Client: What is the target, and where does the binder sit?

Consultant: It is the [ribosomal protein bS18]-alanine N-acetyltransferase from Celerinatantimonas, possibly just one domain of it. The site spans strands rich in glutamate, a short helix and neighbouring loops.

Client: Here is the target sequence: MPYMVKPLLESRVGEILAIEQSVQCHPWSARLFEQSFSSRSVNLAIEDCHGDIAGYLFSQVIVDEAELLNISIAKNHQRHGLASQLLTHWIKYLNDQSVTRCLLEVRQSNEAAIALYQKFGFTLDGIRKGYYPCPHGREDACLMTFLLEQTE

And here is the starting minibinder, 93 residues long: EDDFERFFRFNARVFDSLLDSLEDQRRGGGDFSDDFLDFFRAFARHFGDDGDSLLRLAVSISNSDVLSDDLLRDFADAYRSFQRDYRRYLMRQ

This is the structural model for those sequences.
């Protein structure tokens, strides 16, 4: 039953495409995943005890700011706190790397994700009008920010 | 790959190289080459609003004696804006 968080290897992208398609209303394309591994990327996987990917997180660090780009949990692993585990490991790693701020954008309608981020200390920082497509037009993004503790 | 994908992928590498150079400059001090800045200026002209912002920042950096944290942050913001446009393009593929 223990899950393990570890760096997500680019070779594992094929495995996460099916998860992305099944859990996201607007899934990333294969090309977007392929282009999301760079020297600035901080990408994590959470694996079950068999080494199968149960969830993943994509982010990047530019200067001293990290941006959360995608977080997904496979349907059959949901409601086991895995998104929280990914975020906890992500924030700890960033703090060790002297990152000072975490940024994210989330659909205004995604109340569950916003509530999760608020529990981690993210606060609403602004609105990006019409950022996300939806079936009948466009939807606003909430911009959220979390300040990491300044440590030496 | 179509012309937009080639444009975005090429420009992403340019942005990464420039950001690496700015971060190295901040840590160690030193001048950017005129060729690098000229290349960046040419690239930025194809970028609409984001290119205009990056062009202004590149000009400010090339004329500045000091690379400030505020200027580096402004460039990082413009780079994130470019990457958001690139991700939207990739989502349509």
């Amino acid at each position: 039953m223990p899950y393990m968080v570890k760096p997500l290897l680019e070779s594992r992208v094929g495995e996460i495409l099916a998860i992305e398609q099944s859990v996201q209303c607007h899934p990333w394309s294969a090309r977007l995943f392929e282009q999301s591994f760079s020297s600035r990327s901080v990408n994590l996987a959470i694996e079950d005890c068999h080494g199968d990917i149960a969830g993943y997180l994509f982010s990047q660090v530019i200067v001293d700011e990290a941006e959360l780009l995608n977080i997904s949990i496979a349907k059959n692993h949901q409601r086991h706190g895995l998104a929280s585990q990914l975020l906890t490991h992500w924030i700890k790693y960033l703090n060790d790397q002297s990152v000072t701020r975490c940024l994210l954008e989330v659909r205004q309608s995604n109340e569950a994700a916003i509530a999760l981020y608020q529990k981690f200390g993210f606060t609403l920082d602004g609105i990006r009008k019409g950022y996300y497509p939806c079936p009948h037009g466009r939807e606003d993004a909430c911009l959220m920010t979390f300040l990491l503790e300044q440590t030496e | 790959e179509d012309d937009f994908e080639r444009f975005f992928r090429f420009n992403a590498r340019v942005f990464d190289s420039l950001l690496d150079s700015l971060e190295d400059q901040r840590r160690g001090g030193g001048d950017f080459s005129d060729d690098f800045l000229d290349f960046f200026r040419a690239f930025a002209r194809h970028f609409g609003d984001d290119g205009d912002s990056l062009l202004r920042l590149a000009v400010s950096i090339s004329n500045s004696d000091v690379l400030s944290d505020d200027l580096l942050r402004d460039f990082a913001d413009a780079y994130r804006s470019f990457q958001r446009d690139y991700r939207r393009y990739l989502m349509r593929q």

How should I read the results?

Consultant: The structures and binding effects are all model predictions, so experiments could disagree. The binder meets the site through helices 1 and 4. Each mutant is compared with the reference, meaning the best design so far.

Client: What does Tyr79Phe do?

Consultant: Predicted binding is reduced. Tyr79, on helix 4, rests against the target's Ile62. Phenylalanine removes only the hydroxyl, yet the mutant has no reliable placement on the target. The known contact doesn't explain why.

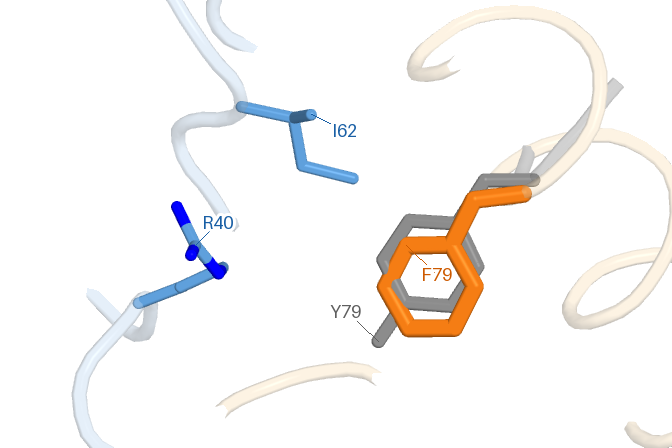
Tyr79Phe near the target's Arg40 and Ile62, with the old side chain gray, the new one orange and target residues blue. Each close-up shows one of several predicted models, with close polar atoms joined by dashes; the text follows the consensus of the predictions, so the two can differ.

Client: And Glu5Phe, on helix 1?

Consultant: It lowers predicted binding. Glu5 forms a salt bridge with the target's Arg31, which an uncharged ring cannot do. That loss may be why the model finds no convincing complex.

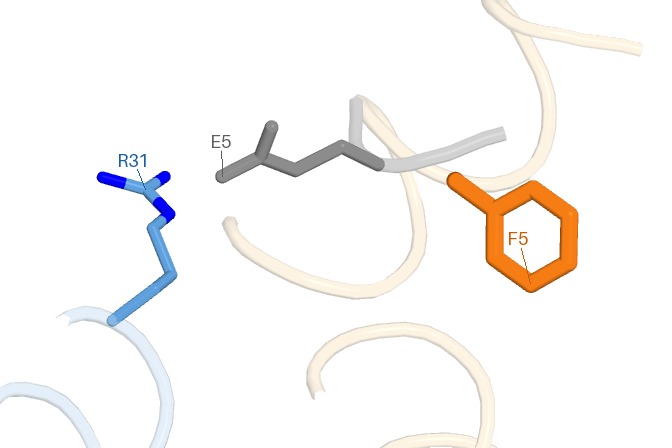
Glu5Phe beside the target's Arg31.

Client: What about Arg88Lys?

Consultant: Predicted binding is essentially unchanged, so the reference stays. Both side chains lie against the target's Tyr131, and lysine no longer sits close to the target's similarly charged Arg138. Either long, basic residue seems to serve here.

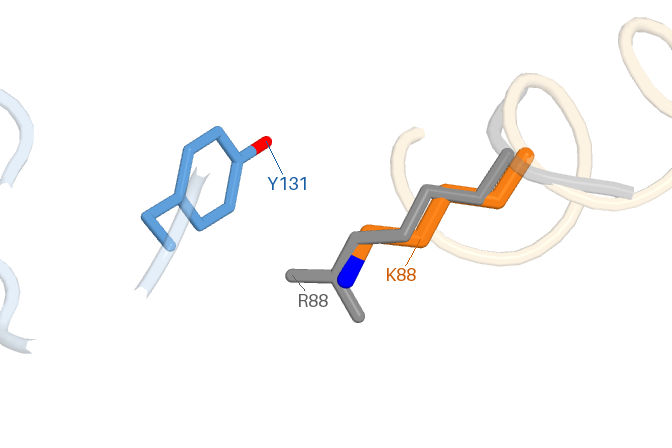
Arg88Lys beside the target's Tyr131.

Client: Suppose Arg80His and Arg84Lys come together?

Consultant: Predicted binding is greatly reduced. In the reference, these helix 4 arginines pair with the target's Glu65 and Glu105 respectively. Arg80 also touches the target's Glu67 and Leu103, and Arg84 its Tyr131. The mutant cannot be placed with confidence. Histidine is shorter and mostly neutral, and lysine offers fewer hydrogen bonds, but I can't divide the blame.

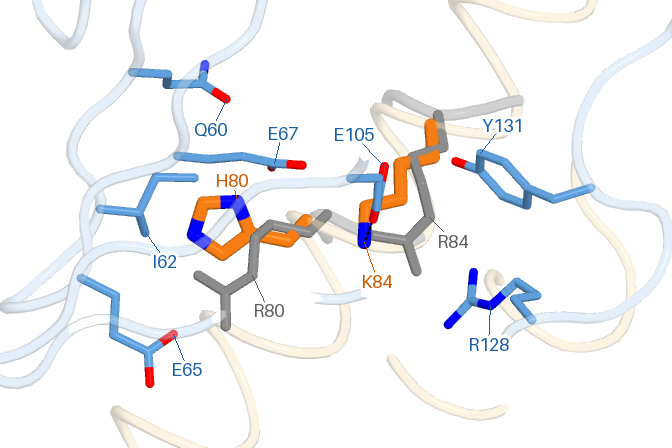
Arg80His and Arg84Lys near the target's Glu65, Glu67, Glu105 and Tyr131.

Client: How does Arg73Lys fare?

Consultant: Here predicted binding is reduced. Lysine keeps the salt bridge to the target's Asp64 and avoids the nearby positive charge of its Arg101. Further along helix 4, the binder gains some packing but loses Gln83's hydrogen bond to the target's Gln60. Charge alone is apparently not enough at position 73.

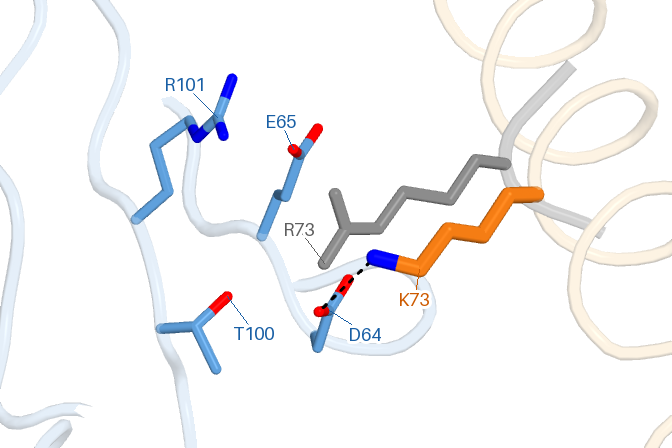
Arg73Lys near the target's Asp64 and Arg101.

Client: What happens with Met91Gln?

Consultant: Predicted binding is improved, and this mutant becomes the reference. Near the end of helix 4, methionine nestles against the target's Pro27, Trp28 and Leu32. Glutamine keeps the Trp28 contact and hydrogen-bonds to the backbone of Pro27 and Ser29. Its amide probably satisfies polar loop atoms that methionine could only cover.

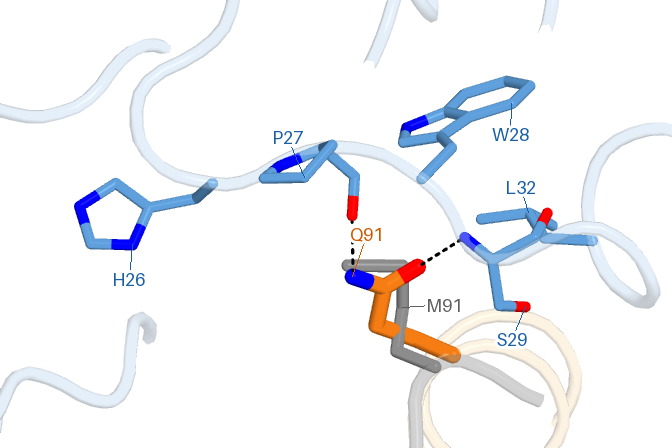
Met91Gln beside the target's Pro27, Trp28, Ser29 and Leu32.

Client: With Gln91 in place, what does Glu5Val do?

Consultant: It reduces predicted binding. Valine still touches the target's Arg31, but the salt bridge is gone. As with phenylalanine, a nonpolar side chain seems a poor substitute for the negative charge.

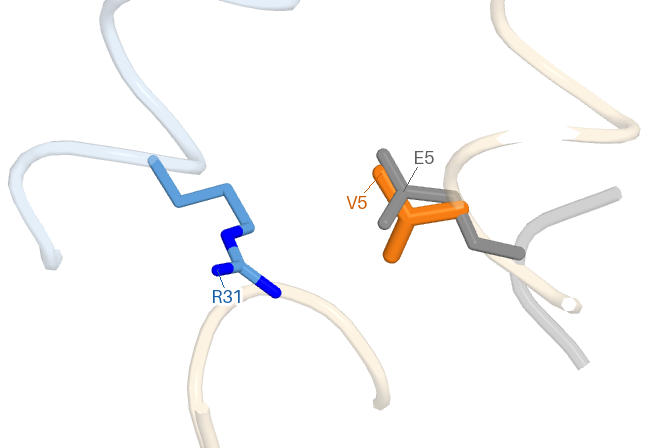
Glu5Val beside the target's Arg31.

Client: And Glu5Gln with Arg73Met?

Consultant: The pair leaves predicted binding reduced. Gln5 only grazes the target's Arg31. Met73 leans on the target's Val63 and Glu65, giving up arginine's salt bridge to Asp64 and hydrogen bond to Thr100. Other salt bridges appear but apparently don't compensate. Either neutralized charge could be responsible.

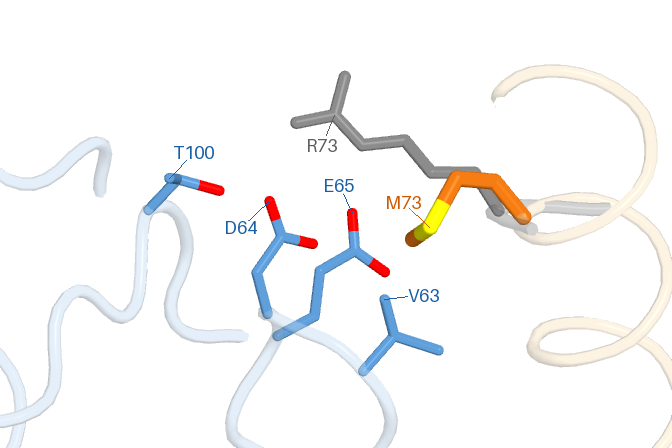
Arg73Met near the target's Val63, Asp64, Glu65 and Thr100.

Client: What comes of Tyr86Phe?

Consultant: Predicted binding is reduced. Tyr86, on helix 4, just brushes the target's Gln35, and phenylalanine has no lasting contact. The hydroxyl may help, though so faint a contact explains little.

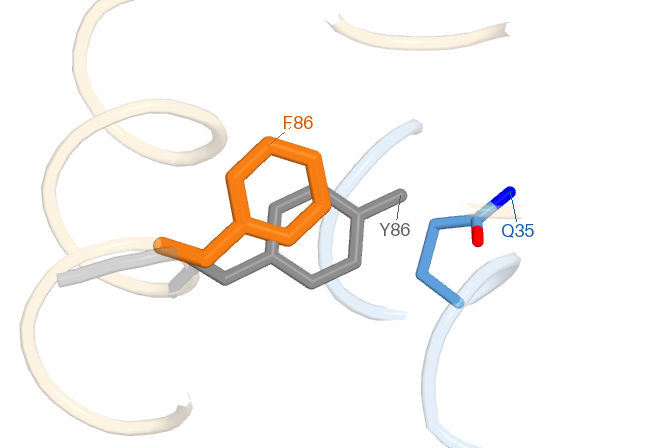
Tyr86Phe beside the target's Gln35.

Client: How about Glu5Arg plus Arg84Phe?

Consultant: They sharply reduce predicted binding, and no dependable complex emerges. Arg5 would put a positive charge opposite the target's Arg31. Phe84 might still lie against the target's Tyr131, but cannot form a salt bridge with its Glu105. Both are plausible causes.

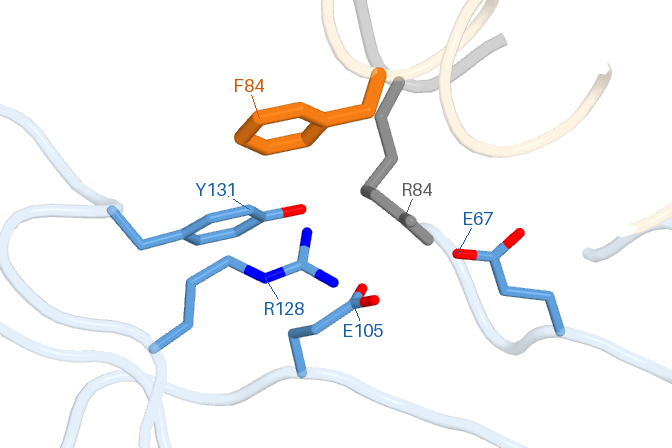
Arg84Phe near the target's Glu67, Glu105, Arg128 and Tyr131.

Client: What about Arg9Lys with Val59Glu?

Consultant: Together they improve predicted binding, and both pass into the reference. The contacts don't say why. On helix 1, Arg9 scarcely reaches the target's Gln35, while Lys9 sits near its Arg31, normally an unfavorable pairing. Position 59, on helix 3, has no steady target contact either way. An effect within the binder is possible, but neither mutation can be singled out.

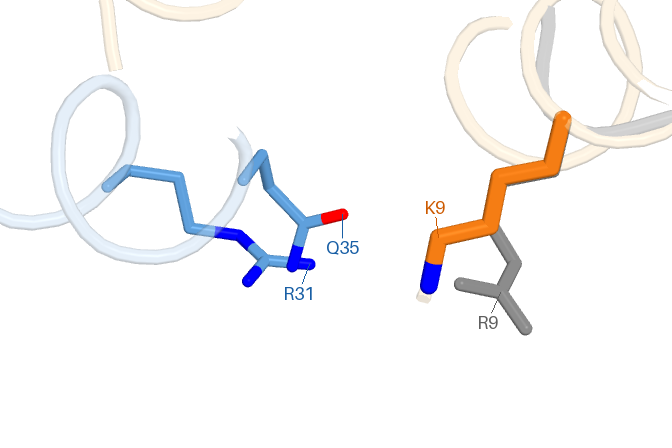
Arg9Lys near the target's Arg31 and Gln35.

Client: And Gln83His?

Consultant: That brings reduced predicted binding. In this reference Gln83 only lightly meets the target's Gln60, and histidine loses even that. The stiffer ring may fit less well, though the evidence is thin.

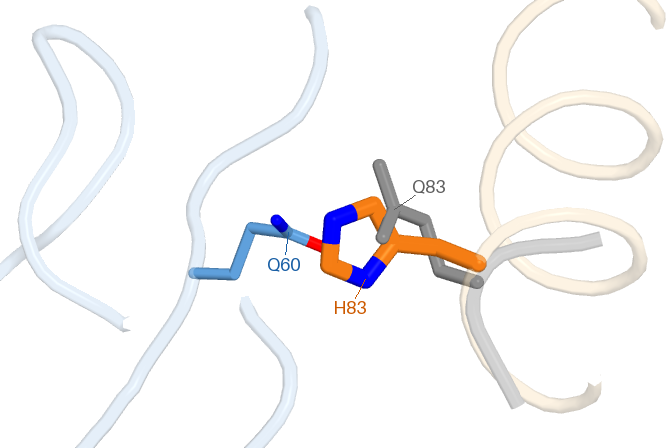
Gln83His beside the target's Gln60.

Client: What do Asp20Ser and Gln83Leu do together?

Consultant: Predicted binding is improved, making this the new reference. On helix 1, Ser20 replaces a salt bridge to the target's Arg40 with a hydrogen bond, while the binder's Asp16 and Glu23 still supply negative charge there. Leu83 skims the target's Gln60 and Ile62. The binder's Arg87 gains a hydrogen bond to Gln60, and its Leu72 loses touch with the target's Val63. Helix 4 may settle more favorably, but the credit belongs to the pair.

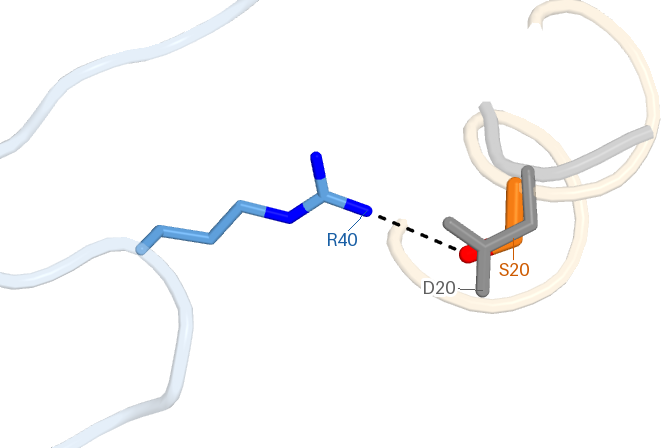
Asp20Ser beside the target's Arg40.

Client: How do Leu19Glu and Leu83Asn compare with that?

Consultant: Predicted binding is reduced. Leu19 lies against the target's Arg40, whereas Glu19 forms a salt bridge with it and hydrogen-bonds to the backbone of the target's Val63. Asn83 hydrogen-bonds to the target's Gln60. However, the binder's Ser20 and Glu23 lose their bonds to Arg40. The new polar contacts may simply displace existing ones, at the cost of leucine's nonpolar surface.

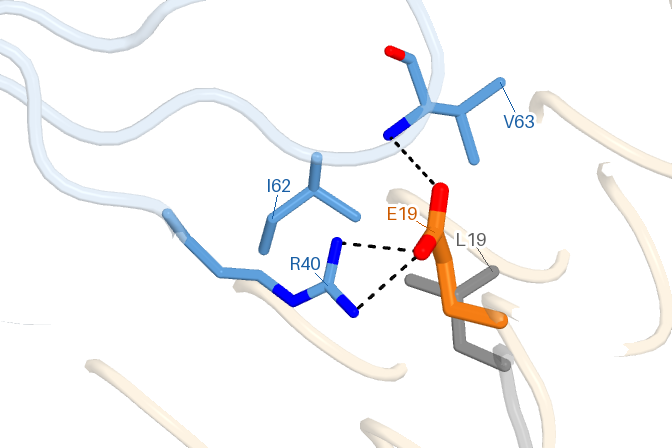
Leu19Glu near the target's Arg40, Ile62 and Val63.

Client: And Glu5Val alongside Val14Tyr?

Consultant: This mutant also shows reduced predicted binding. Val5 hardly reaches the target's Arg31, and position 14, on helix 1, has no persistent target contact before or after. The binder's Tyr86 gains a hydrogen bond to the target's Gln35. Since Glu5Val alone lowered predicted binding, the missing salt bridge is the likelier cause.

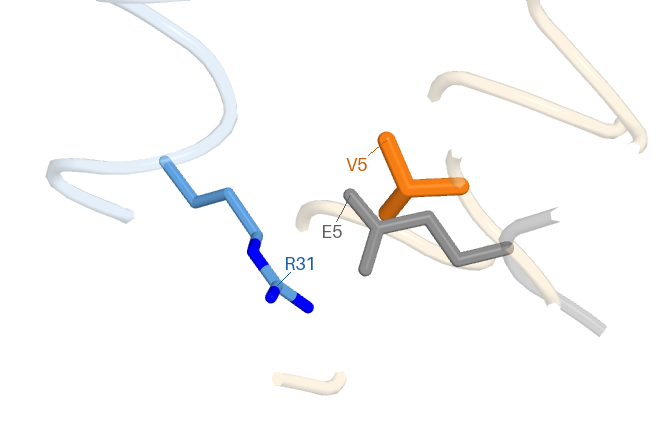
Glu5Val beside the target's Arg31.

Client: Which design comes out best overall?

Consultant: The one carrying Arg9Lys, Asp20Ser, Val59Glu, Gln83Leu and Met91Gln. Its predicted binding is greatly improved over the start, and its interface is modelled with confidence.

Its sequence is: EDDFERFFKFNARVFDSLLSSLEDQRRGGGDFSDDFLDFFRAFARHFGDDGDSLLRLAESISNSDVLSDDLLRDFADAYRSFLRDYRRYLQRQ

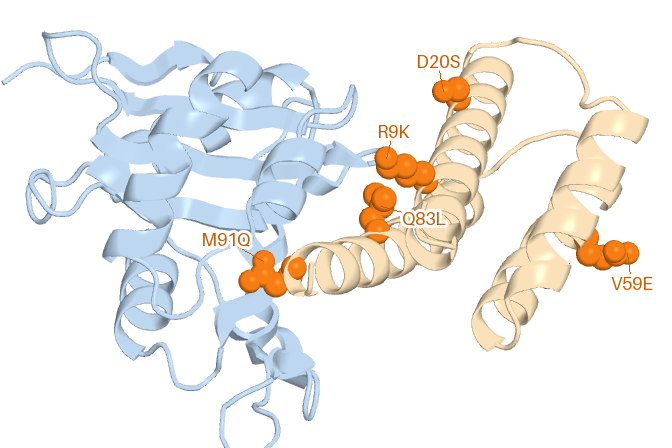
The final complex, with the target pale blue, the binder pale orange and side chains that differ from the start as orange spheres.

Client: So what does this target want from a binder?

Consultant: The predictions favor arginines along helix 4 facing the target's acidic residues: Arg73 with Asp64, Arg80 with Glu65, Arg84 with Glu105 and Arg87 with Glu67. Position 88 accepts arginine or lysine against the target's Tyr131. They also favor glutamine at 91 for the target's loop backbone and tyrosines at 79 and 86, while Leu90 covers the target's Leu32.

On helix 1, they favor glutamate at 5 for the target's Arg31, with Asp16, Leu19, Ser20 and Glu23 around its Arg40. Ser20 and Leu83 are supported only as a pair, as are Lys9 and Glu59.

They argue against removing the negative charge at 5, replacing Arg73, dropping either tyrosine hydroxyl or putting histidine at 83. Changing Arg80 or Arg84, or adding an acid at 19, also looks risky, though those mutations were never tried alone.